The starting design is a 78-residue helical minibinder aimed at a DUF3006 domain-containing protein from Bacillales.

Target: MRTMTKGQRYTLDRIDDGFYVFLYYENEQKELVIPVTELSAELTEGDVVELFIEDAHYKVRILQEETKDLQKKVENLLEKLKNKK

Starting binder: MDEDAKELIKILKKNRVFRRRFREFLEIFFSEKEVDDIFKQIDKGNVEKLLDALKYILENERKSELDKFIKKFAKRVN

Co-folded model of the target and the binder:
């Protein structure tokens, strides 16, 4: 169903012994493990990304808005809870 | 009852990265067994247990530690 120009969304869970461990965005029970040497990108845990597979190579794009939306939502919730009696 | 706490529980149940970071934060103040119980109750939707844990932290360790966690979690590349 996907075209070659549209990737699946993932969240970077951790970097483990030279491997990126991604979680499927829609189902974080599923993992995708990729050697760090197969991606030419600088990623931070919690980044929401799109991954593309082109000719057996991985390409990655960081989804800045999705990444920031969660961070802001959590910040707002915790600030509200901090100030409750 | 507390809509902000309910929403935080939804995020803690769904988002594994935040869940791990929040567990690490709680482990500063509680034993591993206590944190396990807190998360068991969170998974059951127990808002009161979450709020009790946060109140304990604010009373005993200064709100500066919670402020640090909020800033650390929110502090990503802008």
């Amino acid at each position: 169903m996907r075209t070659m120009t549209k990737g699946q969304r993932y969240t970077l869970d951790r970097i483990d012994d030279g491997f990126y461990v991604f979680l499927y965005y829609e189902n974080e029970q599923k993992e995708l493990v990729i050697p760090v040497t197969e991606l030419s990108a600088e990623l931070t845990e919690g980044d929401v990304v799109e991954l593309f597979i082109e000719d057996a190579h991985y390409k990655v794009r960081i989804l800045q808005e999705e990444t920031k939306d969660l961070q802001k939502k959590v910040e707002n919730l915790l600030e509200k809870l901090k100030n409750k009696k | 009852m507390d809509e902000d706490a309910k929403e935080l529980i939804k995020i803690l149940k769904k988002n594994r990265v935040f869940r791990r970071r929040f567990r690490e934060f709680l482990e500063i103040f509680f034993s591993e067994k206590e944190v396990d119980d807190i998360f068991k109750q969170i998974d059951k939707g127990n808002v009161e247990k979450l709020l009790d844990a946060l109140k304990y932290i604010l009373e005993n360790e200064r709100k500066s530690e919670l402020d640090k966690f909020i800033k650390k979690f929110a502090k990503r590349v802008n």

Binder helices 1, 4 and 5 gather around the target's helical stretch from L70 to K82, including its nonpolar V74, L77, L78 and L81. Binder helix 2 presents arginines to the target's acidic D13, E31 and E45. All structures and outcomes here come from computation, and none has been confirmed by experiment. Every swap is made in the binder and judged against the current lead, the best design so far.

## Round 1: L58V

Binder L58, in helix 4, rests against target K82. How does L58V change affinity for the target?

It probably leaves it unchanged, and the starting design remains the lead. The shorter valine only grazes K82, suggesting that this contact contributes little.

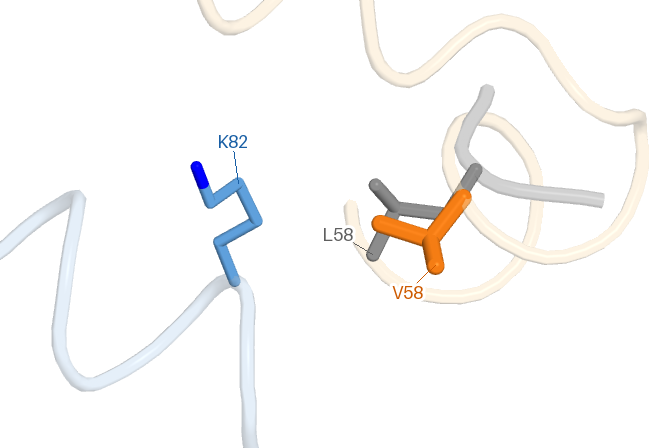
L58V beside target K82, with the old side chain gray, the new one orange and target residues blue. Throughout, dashed lines are the polar contacts of just the one model drawn; only those that persist from model to model count as bonds in the text.

## Round 2: R16K, R76K

Binder R16 touches target L23, hydrogen-bonds with E28's backbone and pairs with E31; binder R76 meets target T44 and D47. Would you expect R16K with R76K to destabilise the complex?

Yes, it is likely much destabilised. No reliable binding arrangement emerges. Lysine keeps arginine's charge but offers fewer hydrogen bonds, which could matter at either site.

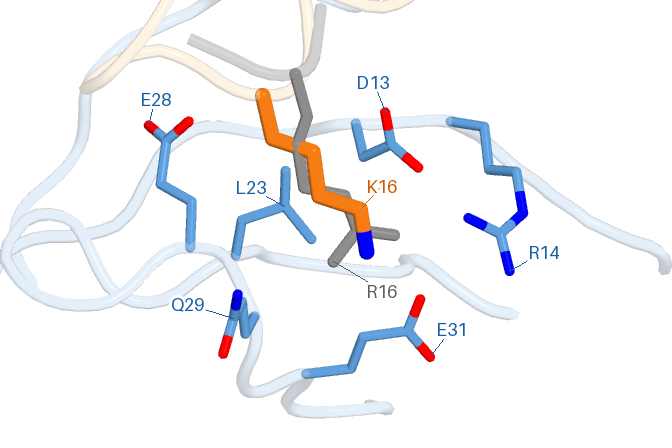
R16K with target D13, R14, L23, E28 and E31.

## Round 3: K14I, I70L

Binder K14 brushes target E28, while binder I70 lies against target E75, L78 and E79. Would K14I with I70L hurt the binder's grip?

Yes, it is predicted to weaken binding greatly. The binder's placement becomes uncertain, so contacts cannot show whether the lost charge or the altered branching is responsible.

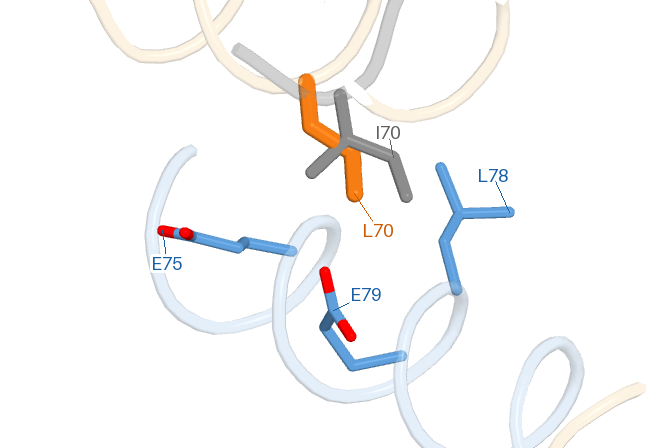
I70L with target E75, L78 and E79.

## Round 4: N15H, F18Y, K63E

Binder N15 skims target E28 and L70, binder F18 touches target V74, and binder K63 has no lasting partner. How would you describe the impact of N15H, F18Y and K63E on binding?

Positive, most likely, and this becomes the current lead. H15 settles against target L70, Y18 reaches target L70 and Q71 as well as V74, and E63 forms a salt bridge with target K82. Broader ring contact and better charge matching may both help, though no swap is tested alone.

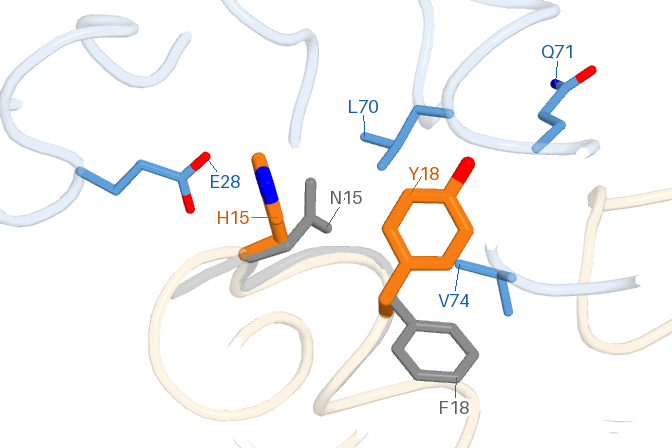
F18Y and N15H with target E28, L70, Q71 and V74.

## Round 5: V17A, R21H, K71A

Binder V17 sits against target E45 and G46, binder R21 hydrogen-bonds to that glutamate's backbone, and binder K71 has no regular contact. Is the V17A, R21H, K71A variant a stronger binder?

No, it is predicted to be far weaker. H21 still hydrogen-bonds to target E45, but A17 hardly reaches the surface. A looser fit under helix 2 is one plausible cause.

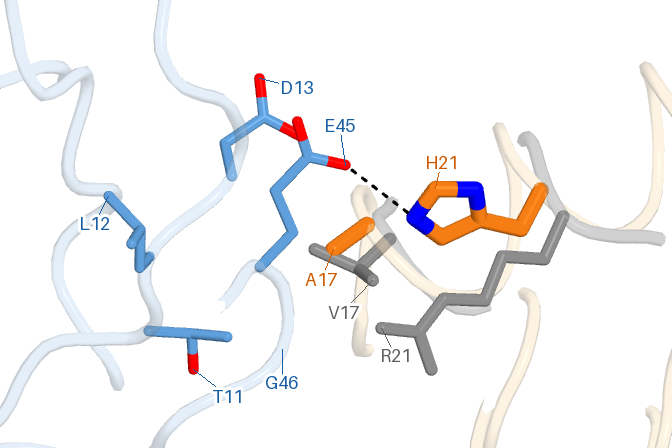
V17A and R21H with target L12, D13, E45 and G46.

## Round 6: L8F, R20Q

Binder L8 touches target L81, and binder R20 forms salt bridges with target D13 and E45. How do L8F and R20Q change affinity?

They probably lower it sharply. F8 adds contact with target L78, but neutral Q20 loses hold of both acids, which may outweigh any gain in packing.

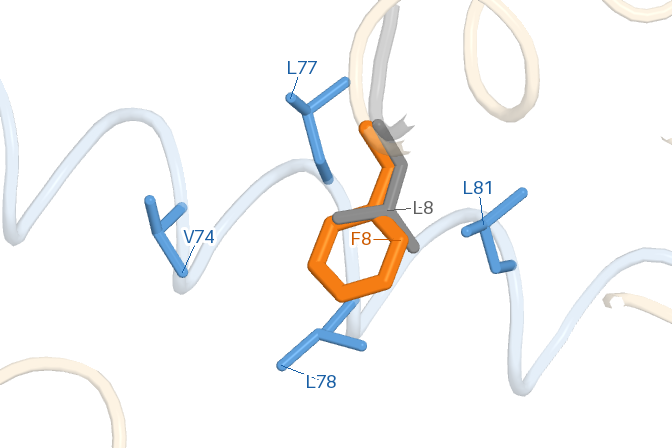
L8F with target V74, L77, L78 and L81.

## Round 7: R16K

In the current lead, binder R16 pairs with target D13 and E31, lies near like-charged R14, and contacts L23 and E28. Would you expect R16K alone to destabilise the complex?

No, stability likely stays about the same, and the lead is unchanged. K16 keeps the packing and the backbone hydrogen bonds with target E28, so the lost salt bridges seem dispensable. Round 2's drop may therefore reflect R76K or the combination, although the lead differed then.

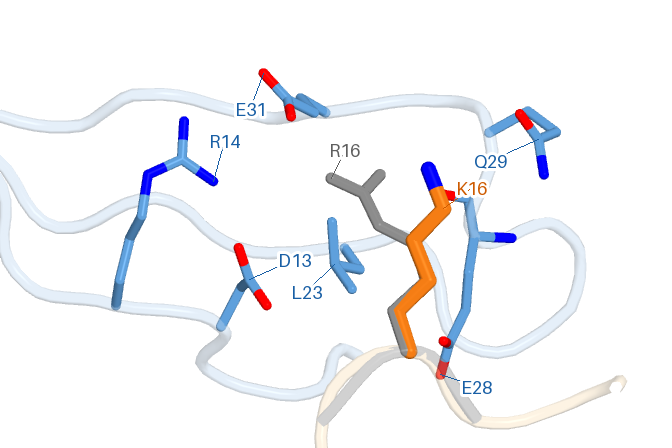
R16K with target D13, R14, L23, E28 and E31.

## Round 8: D2E, R16Y, L66R

Binder D2 pairs with target K84, binder R16 grips target L23 and E28, and binder L66 leans on target K82. Would D2E, R16Y and L66R hurt the binder's grip?

Yes, modelled binding weakens greatly. The binder shifts, E2 and R66 disengage, and Y16 keeps only part of the hydrogen bonding to target E28. R66 may also be repelled by target K82.

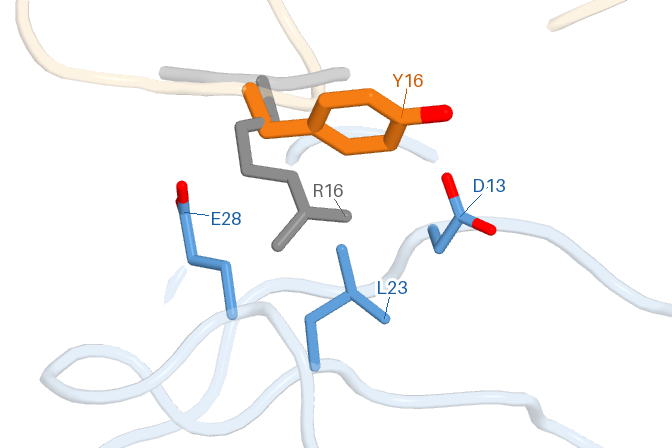
R16Y with target D13, L23 and E28, the old binder laid onto the new pose.

## Round 9: R16Q, Y18V, F22E

Binder R16 holds target L23 and E28, binder Y18 covers target L70, Q71 and V74, and binder F22 makes no consistent contact. What impact do R16Q, Y18V and F22E have on binding?

Strongly negative, most likely. No dependable complex is predicted. Losing the ring at 18 could strip away packing, while a charge at 22 might unsettle the binder's own fold.

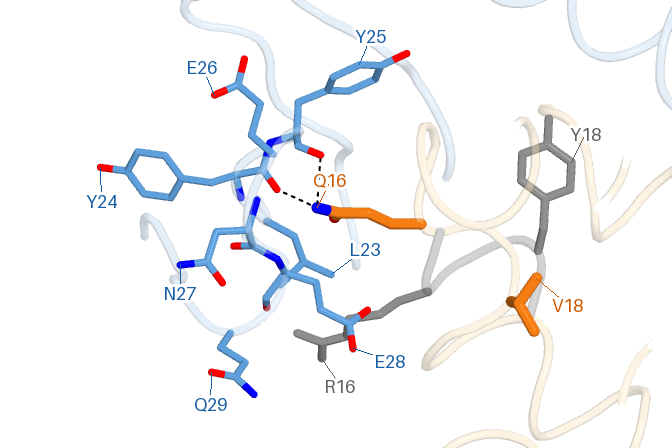
R16Q and Y18V with target L23, Y25, E28 and Q29.

## Round 10: F73V, K75G

Binder F73 contacts target V74 and L78, and binder K75, in the following loop, touches target Q71. Is the F73V, K75G variant a stronger binder?

Yes, it is predicted to be stronger and becomes the current lead. V73 retains only target V74, and G75 has no stable partner. The contacts do not explain the gain, though less bulk or a more flexible loop might ease the fit.

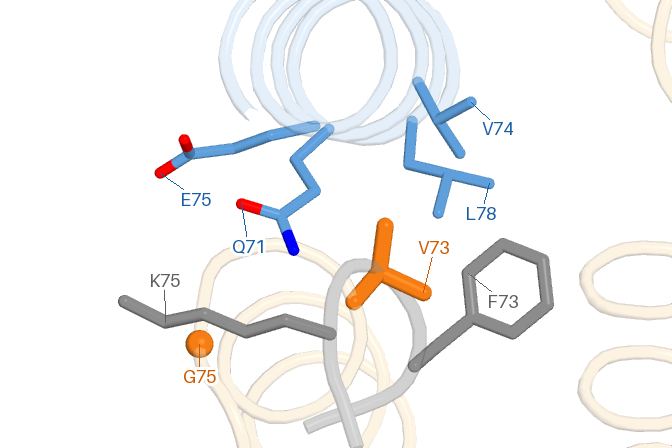
F73V and K75G with target Q71, V74, E75 and L78.

## Round 11: D4F, R16H

Binder D4 lies against target L77, K80 and L81 and pairs with K84; binder R16 engages target L23, E28 and E31. How do D4F and R16H change affinity?

They probably lower it. F4 keeps the packing but cannot form the salt bridge. H16 gains a hydrogen bond to target D13 but loses E31 and some bonding to E28. Either site could account for the decline.

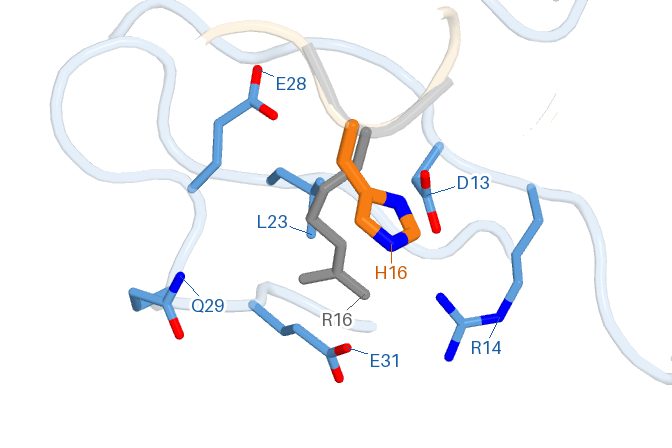
R16H with target D13, R14, L23, E28 and E31.

## Round 12: A5V, Y18F, R20M

Binder A5 grazes target L81, binder Y18 touches target L70 and V74, and binder R20 bridges target D13 and E45. Would you expect A5V, Y18F and R20M to destabilise the complex?

Yes, likely severely, with no convincing placement for the binder. Phenylalanine at 18 was accommodated in the starting design, so suspicion falls more on the lost charge at 20, though the swaps cannot be separated.

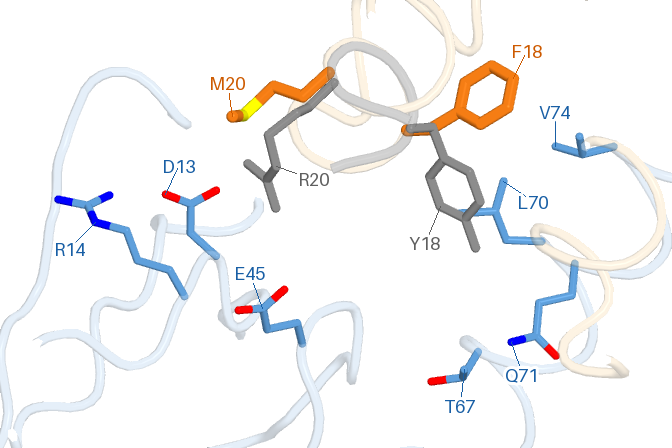
Y18F and R20M with target D13, E45, L70 and V74.

## Round 13: D67W

Binder D67, in helix 5, pairs with target K82 but sits near like-charged E79. Would D67W hurt the binder's grip?

No, it is predicted to improve it, giving a new lead. W67 lies against target E79, and binder I70 now reaches target K82. Relieving repulsion and adding a broad ring apparently outweigh the lost salt bridge.

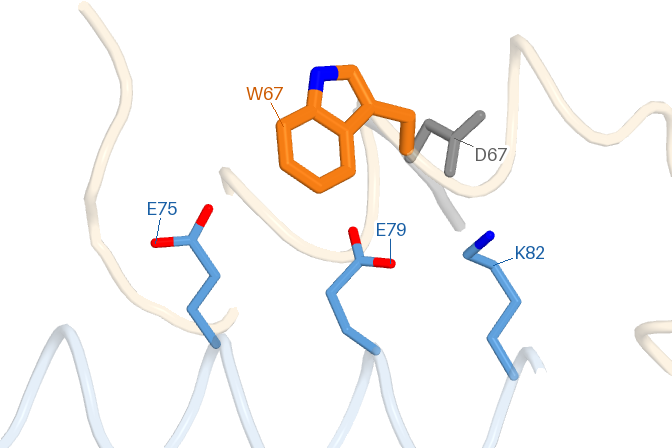
D67W with target E75, E79 and K82.

## Round 14: R16N, I70N

Binder R16 engages target L23, E28 and E31, while binder I70 spans target E75, L78, E79 and K82. How would you describe the impact of R16N and I70N?

Very negative, most likely. N16 hydrogen-bonds to target D13 but loses E31 and some bonding to E28. N70 hydrogen-bonds to target E79, yet places a polar amide against L78, plausibly a poor trade.

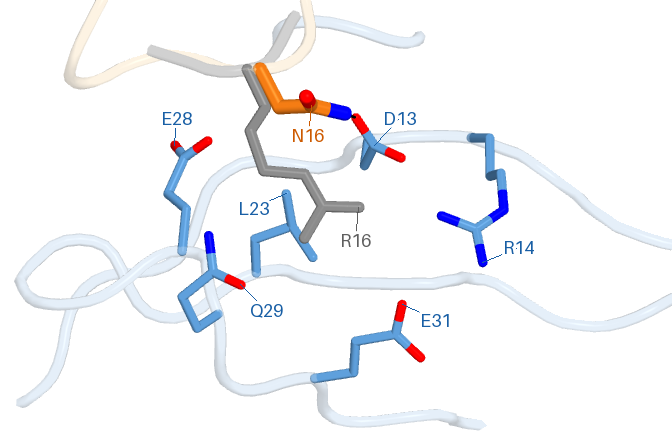
R16N with target D13, R14, L23, E28 and E31.

## Round 15: R20N

Binder R20 pairs with target D13 and E45 and hydrogen-bonds to D13's backbone. Is R20N a stronger binder?

No, it is predicted to be weaker. N20 scarcely reaches target D13, and both salt bridges vanish. This lone swap suggests that the acids favor a long, positive side chain, consistent with rounds 6 and 12.

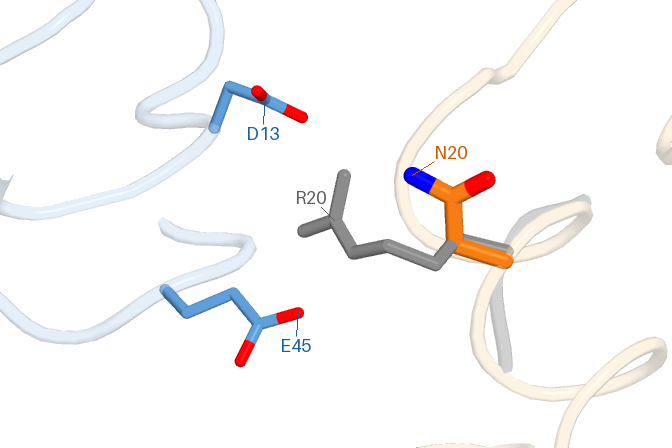
R20N with target D13 and E45.

## Round 16: K14Y

Binder K14, in helix 1, only brushes target E28. How does K14Y change affinity?

It probably lowers it greatly. Y14 makes the same glancing contact, so the contacts leave the drop unexplained. Round 3 also replaced this lysine, hinting at a role in long-range attraction or the binder's own structure.

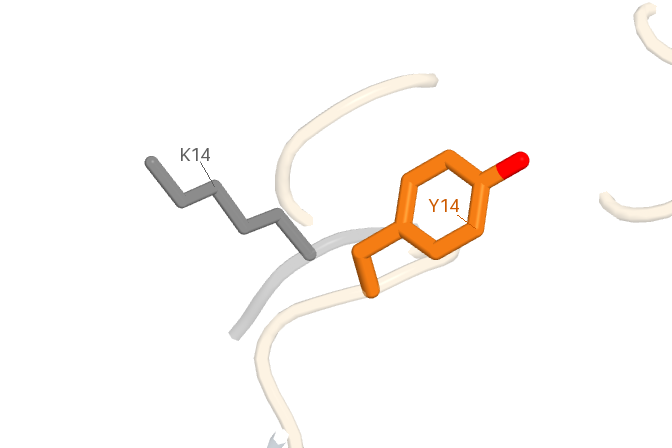
K14Y, with no target residue close enough to be drawn.

## Round 17: L8V, I70V, A74Q

Binder L8 skims target L77, L78 and L81; binder I70 spans target E75, L78, E79 and K82; binder A74 meets target V74 and E75. Would you expect L8V, I70V and A74Q to destabilise the complex?

Yes, likely by a large margin. The binder shifts, V8 and V70 move toward target V74, and Q74 meets target L70 and Q71. Shrinking the nonpolar side chains while enlarging position 74 may spoil the fit along the target helix.

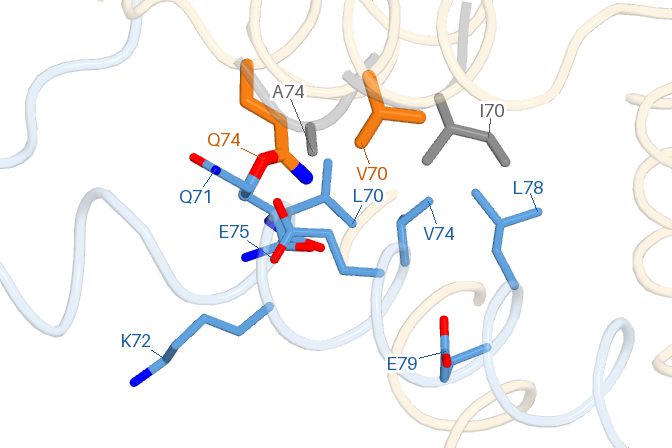
I70V and A74Q with target L70, Q71, V74, E75, L78 and E79.

## What the target favors

The best design is the lead from round 13, carrying N15H, F18Y, K63E, D67W, F73V and K75G. Its modelled interface is confident, and it is predicted to bind far better than the start.

Final binder: MDEDAKELIKILKKHRVYRRRFREFLEIFFSEKEVDDIFKQIDKGNVEKLLDALKYILENERESELWKFIKKVAGRVN

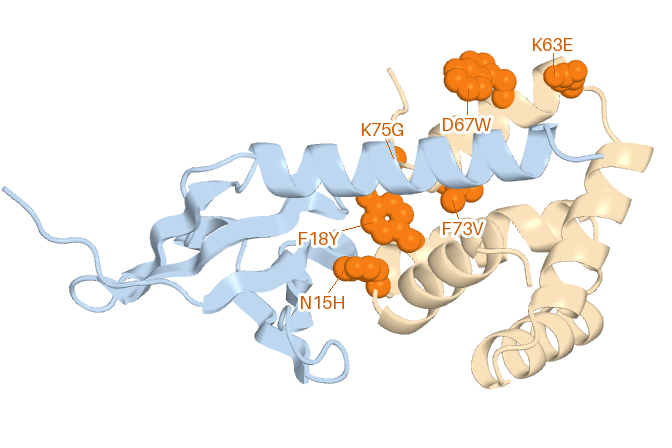
The final complex, with the target pale blue, the binder pale orange and side chains that differ from the start as orange spheres.

Along the target helix, the predictions favor close, largely nonpolar packing: binder H15 and Y18 against target L70, binder I11 and A74 against target V74, and binder I70 and V73 against target L78. Binder W67 suits target E79 better than an acid does, while binder D2, D4 and E63 complement target K84 and K82.

Beside the target's strands, they favor a long, positive side chain at binder position 20 for target D13 and E45, with binder V17 fitted close by. Binder position 16 accepts arginine or lysine, both preserving the backbone bonds with target E28.

The predictions argue most directly against replacing binder R20 with a short, neutral residue or binder K14 with tyrosine. Uncharged residues at binder position 16 and replacements for binder I70 also warrant caution, although these were only tried alongside other swaps.